# A nanobody against a TNase-like domain

The target was a TNase-like domain-containing protein from Alphaproteobacteria, possibly a single domain of it. The site spanned helices, strands and their adjoining loops.

Target sequence: MIPPPDPPAIIGQASVIDGDTLEIHGQRIRLWGIDAPESGQTCERGGQTYRCGQQAALRLARDIDGQVVTCAPHGRRDRYRRIVAKCSINMVSDSEWERVDVPVDLAAGLVVVGWAVDFPRYSGGEYADEEAMARESRNGMHAGTFIAPWEWRGRPR

Starting nanobody (VHH), 126 residues: QVQLQESGGGLVAAGGSLRLSCAASGNISSLVVMGWYRQAPGKERELVASINYRGITNYADSVKGRFTISRDNAKNTVYLAMASLKPEDTAVYYCAAANAADVPLGVLTEDDAGYWGQGTQVTVSS

The two are predicted to dock like this:
């Protein structure tokens, strides 16, 4: 018995909206399973406040580096009707003899470098190992202190 | 810092088997990927196999089906089991590794490996 086909992937050049949101062909896509600091969010490092939301977005853009992004929808659209997806790029190693395509999960990459956190409510702990590695290595936000993005969103102003 | 120590190289007859080991020591909690490269005389260094922290493996086409990479997380050691060896597999084999600061996505590429072993010679006789 052949299962029904998965929903089609969204493939194309991506614009980075913030640390966990992309836009491809006019469609907003939320990276599944992680939470990145909000664009206005600040963090602390060495007694200094810095804009960690901006750093997360810059890191995502650097990781994509203009490459074609493939987003596989995962679960339902969120309450803002954004597509929630696992997104990847193919790292291509060109040698005279052999070409190697390696799909790389953008969400895992952001968590391991410390610019997003696992969002266990939605992920069931999918990126907990990457977060532990980032914490042990003091990567990104883990080099100082920060409030989880979901807690920061709930703060009174 | 990280140190990588290879072992297991040597001389083997064609059709034979060898198992290479690479033990990592030092600040090893940050290693997101480890792997093996090889360089034959007069040739460019090439990726043979890699394995990341999630256990995802990648192999050069020339070794698929003959070589197997594996990782012992408790010992922070990677292994390369090489079977059905051919004279074309003769090379110096280098262990390589990277942490998140060295590679943006935890993928091992020739340009992005941050740590290298000294290499171990594998010679396959006809």

All structures and binding effects were predicted by computation, and none was measured. Numbering is sequential along each chain and follows no antibody scheme.

## The CDR loops

The variant changing binder Val33 to Ile in CDR1 and Thr109 to Ser in CDR3 was predicted to bind about as well as the starting design, which remained the running best. Both changes were conservative, and neither design could be placed reliably on the target.

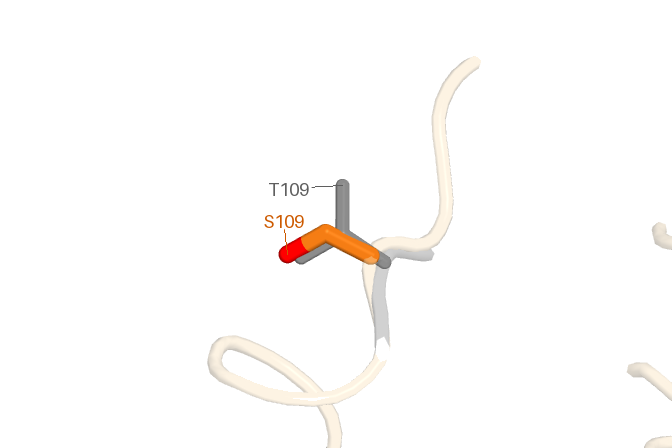
Thr109 to Ser, with the old binder laid onto the new pose; close-ups show old side chains in gray, new ones in orange and target residues in blue, though none is near enough here. Only one of the repeated predictions is pictured each time, with dashes for its possible hydrogen bonds; only those that persist from model to model count as bonds in the text.

Predicted affinity fell with binder Arg54 to Glu in CDR2, plus Pro104 to Leu and Val107 to Gly in CDR3. These changes reversed a charge and probably loosened CDR3, but there were no dependable contacts to explain the loss.

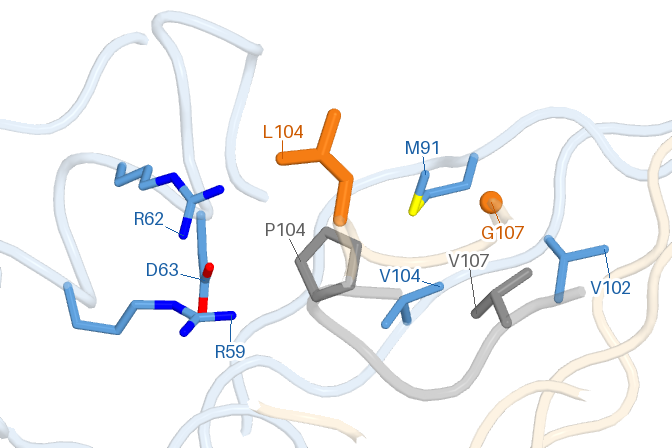
Pro104 to Leu and Val107 to Gly, with target Arg59, Asp63, Met91 and Val104.

With binder Ser30 to Leu in CDR1 and Tyr53 to Lys in CDR2, the modelled interface was likely worse than that of the running best. A small polar side chain became hydrophobic and a ring became a flexible cation, but uncertain placement left the cause unknown.

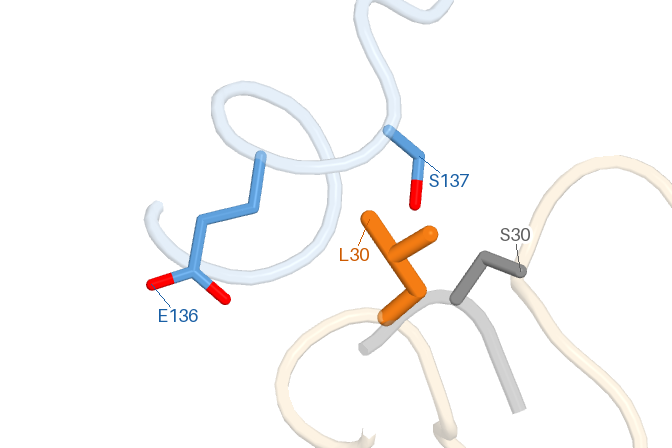
Ser30 to Leu, with target Glu136 and Ser137.

Changing binder Ser30 to Tyr, Tyr53 to His and, in CDR3, Leu105 to Ile probably made little difference to predicted binding. The nanobody still had no settled position, and the starting design was kept.

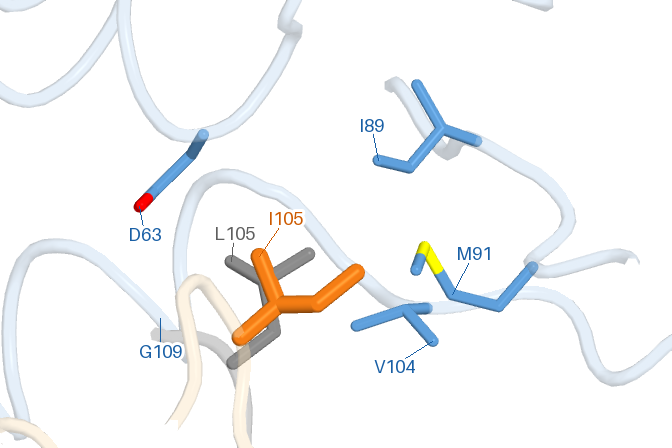
Leu105 to Ile, with target Asp63, Ile89, Met91 and Val104.

## CDR3 and CDR1 along the target helices

The variant with binder Val103 to Tyr and Pro104 to Asn was predicted to bind much like the running best, and was not kept. Tyr103 only grazed target Arg59 and Val112, and Asn104 brushed target Met91, so neither new polar group appeared to find a firm partner.

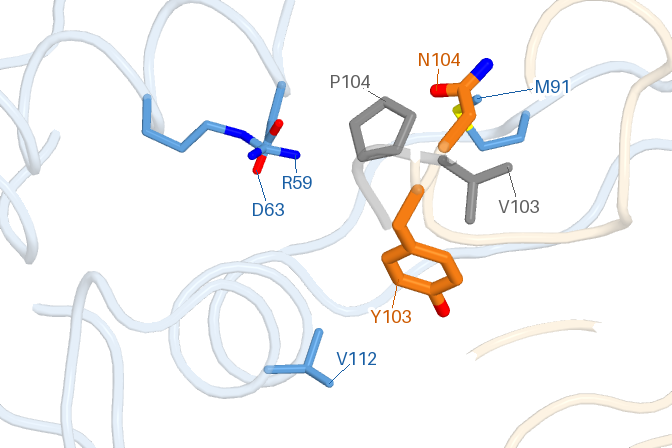
Val103 to Tyr and Pro104 to Asn, with target Arg59, Met91 and Val112.

Predicted affinity improved with binder Ser30 to Gly and Pro104 to Phe, giving a new running best with a defined pose. The Gly30 backbone hydrogen-bonded to target Ser137, while Phe104 lay against target Asp63 and Val104. Glycine's flexibility or the ring's broad surface may have helped seat the nanobody, but their effects were not separated.

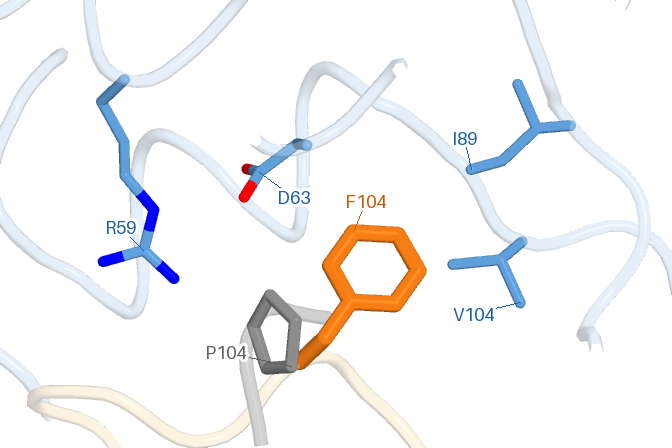
Pro104 to Phe, with target Arg59, Asp63, Ile89 and Val104.

With binder Val33 to Ala, Ala101 to Pro and Phe104 back to Pro, the modelled interface was likely better than that of the running best, and all three changes were carried forward. Position 33 made no lasting target contact in either form. Pro101 kept alanine's backbone hydrogen bond to target Arg59 and added packing against target Asn139, while Pro104 met target Met91 in place of the ring's former partners.

The pose shifted: binder Val103 gained a backbone hydrogen bond to target Arg59, and binder Leu105 reached target Leu106. The prolines may have stiffened CDR3 in a suitable shape, though no change was isolated.

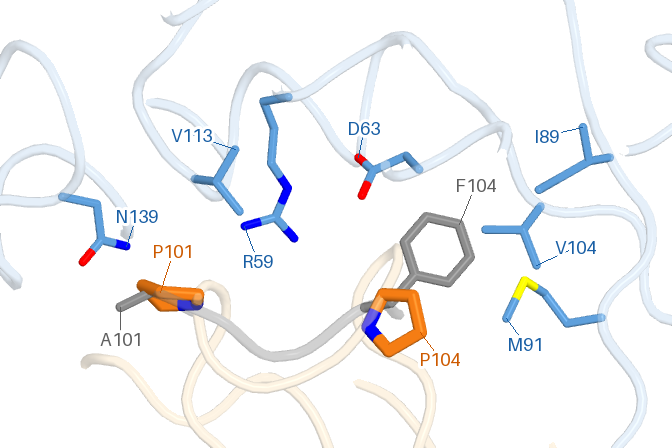
Ala101 to Pro and Phe104 to Pro, with target Arg59, Asp63, Met91 and Asn139.

Changing binder Leu31 to His in CDR1 and Leu105 to Ile was predicted to impair binding severely. Leu31 had only skimmed target Met133, whereas Leu105 had nestled among target Asp63, Ile89, Met91, Val104 and Leu106. The variant had no reliable pose. Isoleucine, branched nearer the backbone, may have fitted this largely hydrophobic patch poorly, but the more polar His31 could also have been responsible.

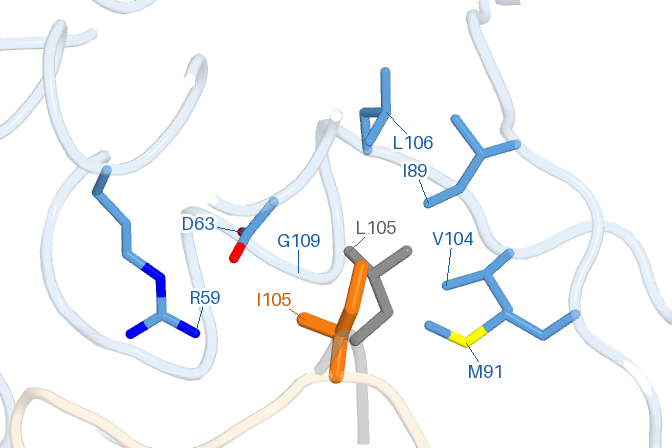
Leu105 to Ile, with target Asp63, Ile89, Met91, Val104 and Leu106.

The variant with binder Ser29 to Ala in CDR1 and Leu105 to Tyr was predicted to bind more weakly than the running best. Ala29 preserved serine's packing against target Glu136. Tyr105 hydrogen-bonded to target Asp63 and reached target Asp105 and Gly109, but lost target Ile89, and binder Val103 lost its backbone bond to target Arg59. Accommodating the hydroxyl may have displaced the loop at a cost the new bond did not repay.

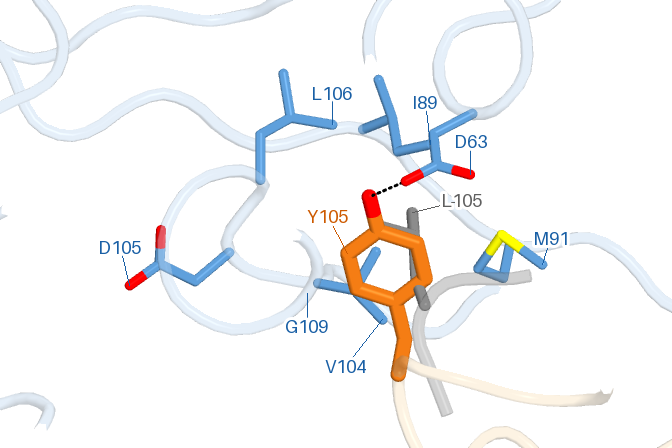
Leu105 to Tyr, with target Asp63, Ile89, Asp105 and Gly109.

## CDR2 and CDR3 at the target strands

Predicted affinity rose with binder Asn52 to Ser in CDR2 and Val107 to Ile, and this became the running best. Position 52 had no steady target contact before or after. Ile107 met target Met91 and Val104, as valine had, and binder Thr57 gained a hydrogen bond to target Ser93. The larger aliphatic side chain may have filled the space better, or Ser52 may have adjusted CDR2 indirectly.

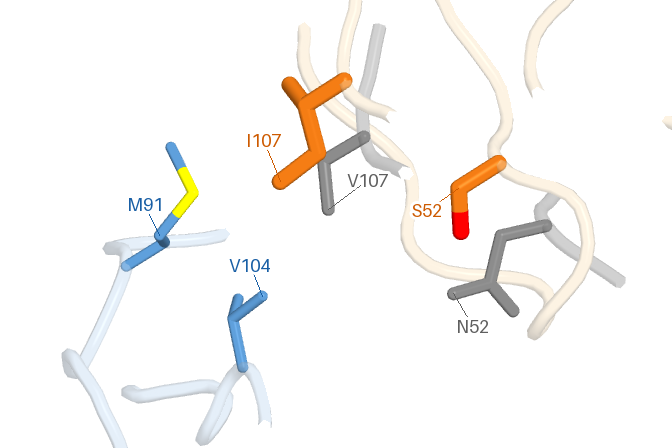
Asn52 to Ser and Val107 to Ile, with target Met91 and Val104.

With binder Asn99 to Glu, Leu105 to Phe and Asp112 to Thr, all in CDR3, the modelled interface was likely worse than that of the running best. Positions 99 and 112 never engaged the target steadily. Phe105 kept leucine's contacts with target Asp63, Val104 and Leu106, adding target Met91, Asp105 and Gly109.

The pose moved, bringing binder Val32 onto target Met133 and binder Pro104 onto target Gly109. However, binder Ile56 left target Val104 and binder Thr57 lost its hydrogen bonding to target Ser93. These CDR2 losses may have outweighed the new packing.

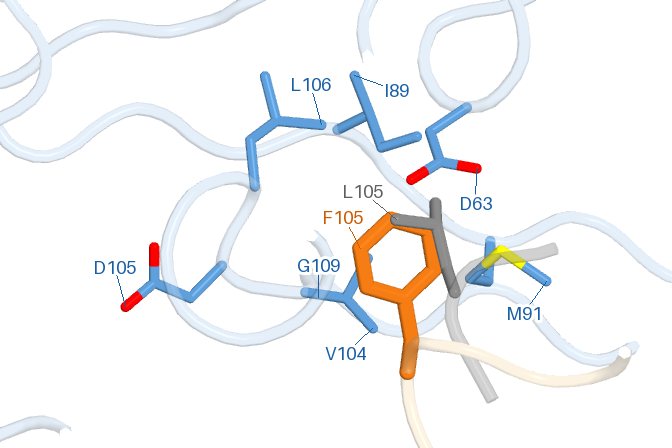
Leu105 to Phe, with target Asp63, Met91, Val104, Asp105 and Gly109.

Changing only binder Leu105 to Phe and Asp112 to Thr was also expected to impair binding, so Glu99 was not needed for a loss. The ring added target Ile89, Met91 and Gly109 to leucine's partners, and Thr112 again made no steady contact. Binder Ile56 lost target Val104, while binder Thr57 and Val103 each gave up a hydrogen bond, to target Ser93 and Arg59 respectively. Either the ring's bulk or an indirect effect of removing Asp112 could have been the cause.

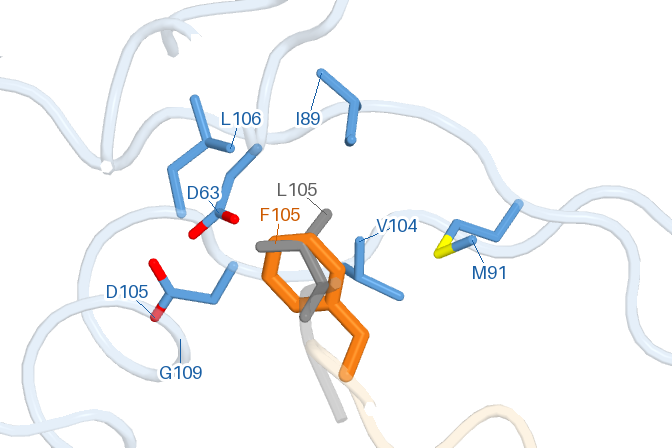
Leu105 to Phe, with target Ile89, Met91, Val104 and Gly109.

## The helical face around target Met133

Predicted affinity fell sharply with binder Tyr53 to Leu, Pro101 to Thr and Pro104 to Glu, and the nanobody could no longer be placed with confidence. Tyr53 had hydrogen-bonded to target Glu130, which a leucine side chain cannot do, and had rested against it and target Met133. Pro101 had engaged target Arg59 and Asn139, while Pro104 had lightly touched target Arg59 and Asp63. Losing the tyrosine, relaxing CDR3 or placing a carboxylate near target Asp63 could each have contributed.

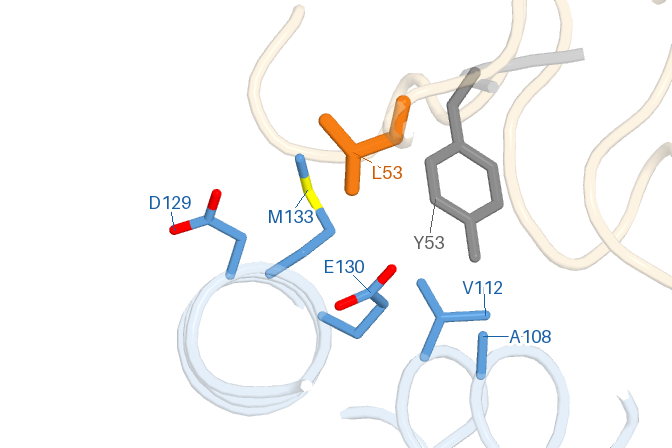
Tyr53 to Leu, with target Val112, Glu130 and Met133.

The variant with binder Ser29 to Trp and, in CDR3, Ala100 to His was predicted to bind far more weakly than the running best. Ser29 had just reached target Met133 and Glu136, and Ala100 had sat against target Val112 and Val113. No dependable pose remained. Histidine may have been too large and polar for those valines, or tryptophan may have crowded the CDR1 edge.

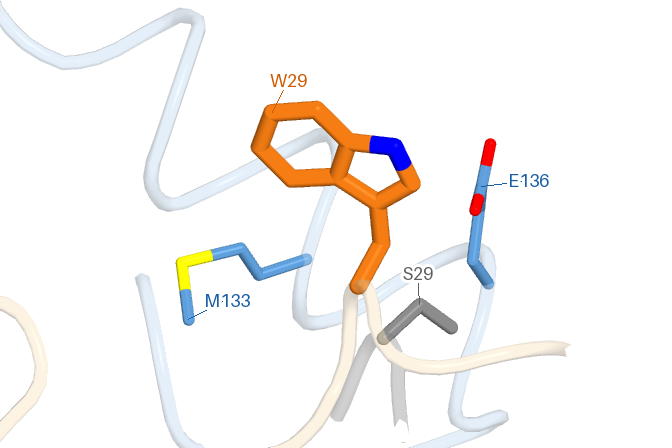
Ser29 to Trp, with target Met133 and Glu136.

## CDR3 between target Asp63 and Met91

Predicted affinity improved with binder Val103 to Ser and Leu105 to Phe, and both changes were kept. Ser103 made no steady target contact, giving up valine's backbone bond to target Arg59. Phe105 extended leucine's packing to target Ile89, Met91 and Gly109, and binder Pro104 also reached that glycine. Binder Ile56 lost target Val104, binder Ala100 lost target Val113, and binder Thr57 retained only its backbone bond to target Ser93.

Similar losses had accompanied the earlier Phe105 variants, so contacts alone did not explain the reversal. Ser103 may have let the loop accommodate the ring, or keeping binder Asp112 may have mattered.

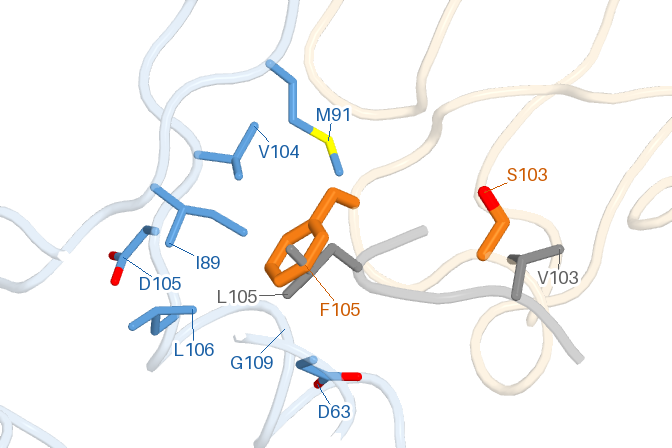
Val103 to Ser and Leu105 to Phe, with target Asp63, Ile89, Met91 and Gly109.

## The whole interface

That variant was the best overall, with a confidently modelled interface and far better predicted binding than the start. It carried Ser30 to Gly, Val33 to Ala, Asn52 to Ser, Ala101 to Pro, Val103 to Ser, Leu105 to Phe and Val107 to Ile.

Final sequence: QVQLQESGGGLVAAGGSLRLSCAASGNISGLVAMGWYRQAPGKERELVASISYRGITNYADSVKGRFTISRDNAKNTVYLAMASLKPEDTAVYYCAAANAPDSPFGILTEDDAGYWGQGTQVTVSS

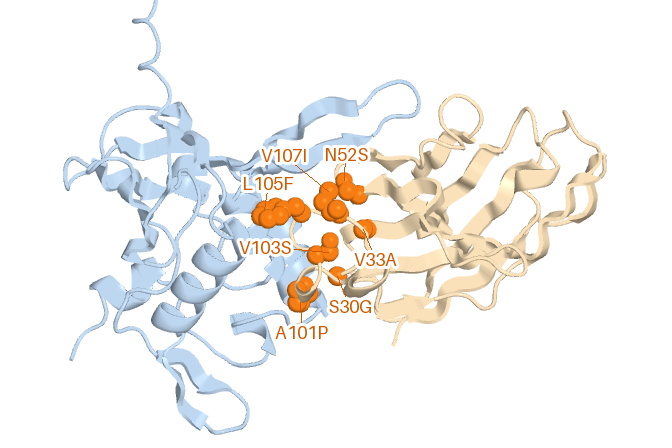
The final complex, with the target pale blue, the binder pale orange and side chains that differ from the start as orange spheres.

The predictions favored a hydrophobic CDR3 over the patch formed by target Ile89, Met91, Val104, Leu106 and Gly109. Binder position 105 suited leucine, or phenylalanine when accompanied by Ser103 and Asp112, with aliphatic Ile107 against target Met91. They also favored binder prolines at 101 and 104, and a small Ala100 against target Val112.

Polar contacts completed the interface. Binder Tyr53 hydrogen-bonded to target Glu130 and binder Arg54 formed a salt bridge with it, suggesting a need for an aromatic donor and a positive charge. Binder Thr57, Asn58 and Tyr59, with framework Lys64, Gly65 and Thr68, held the target segment from Ser93 to Glu96, although these positions were never varied.

The predictions disfavored variants with bulky residues at binder positions 29 and 100, His31 with Ile105, Ala29 with Tyr105, Thr112 with Phe105, or the joint loss of Tyr53 and both prolines. Every variant combined changes, so these cautions applied most securely to the combinations.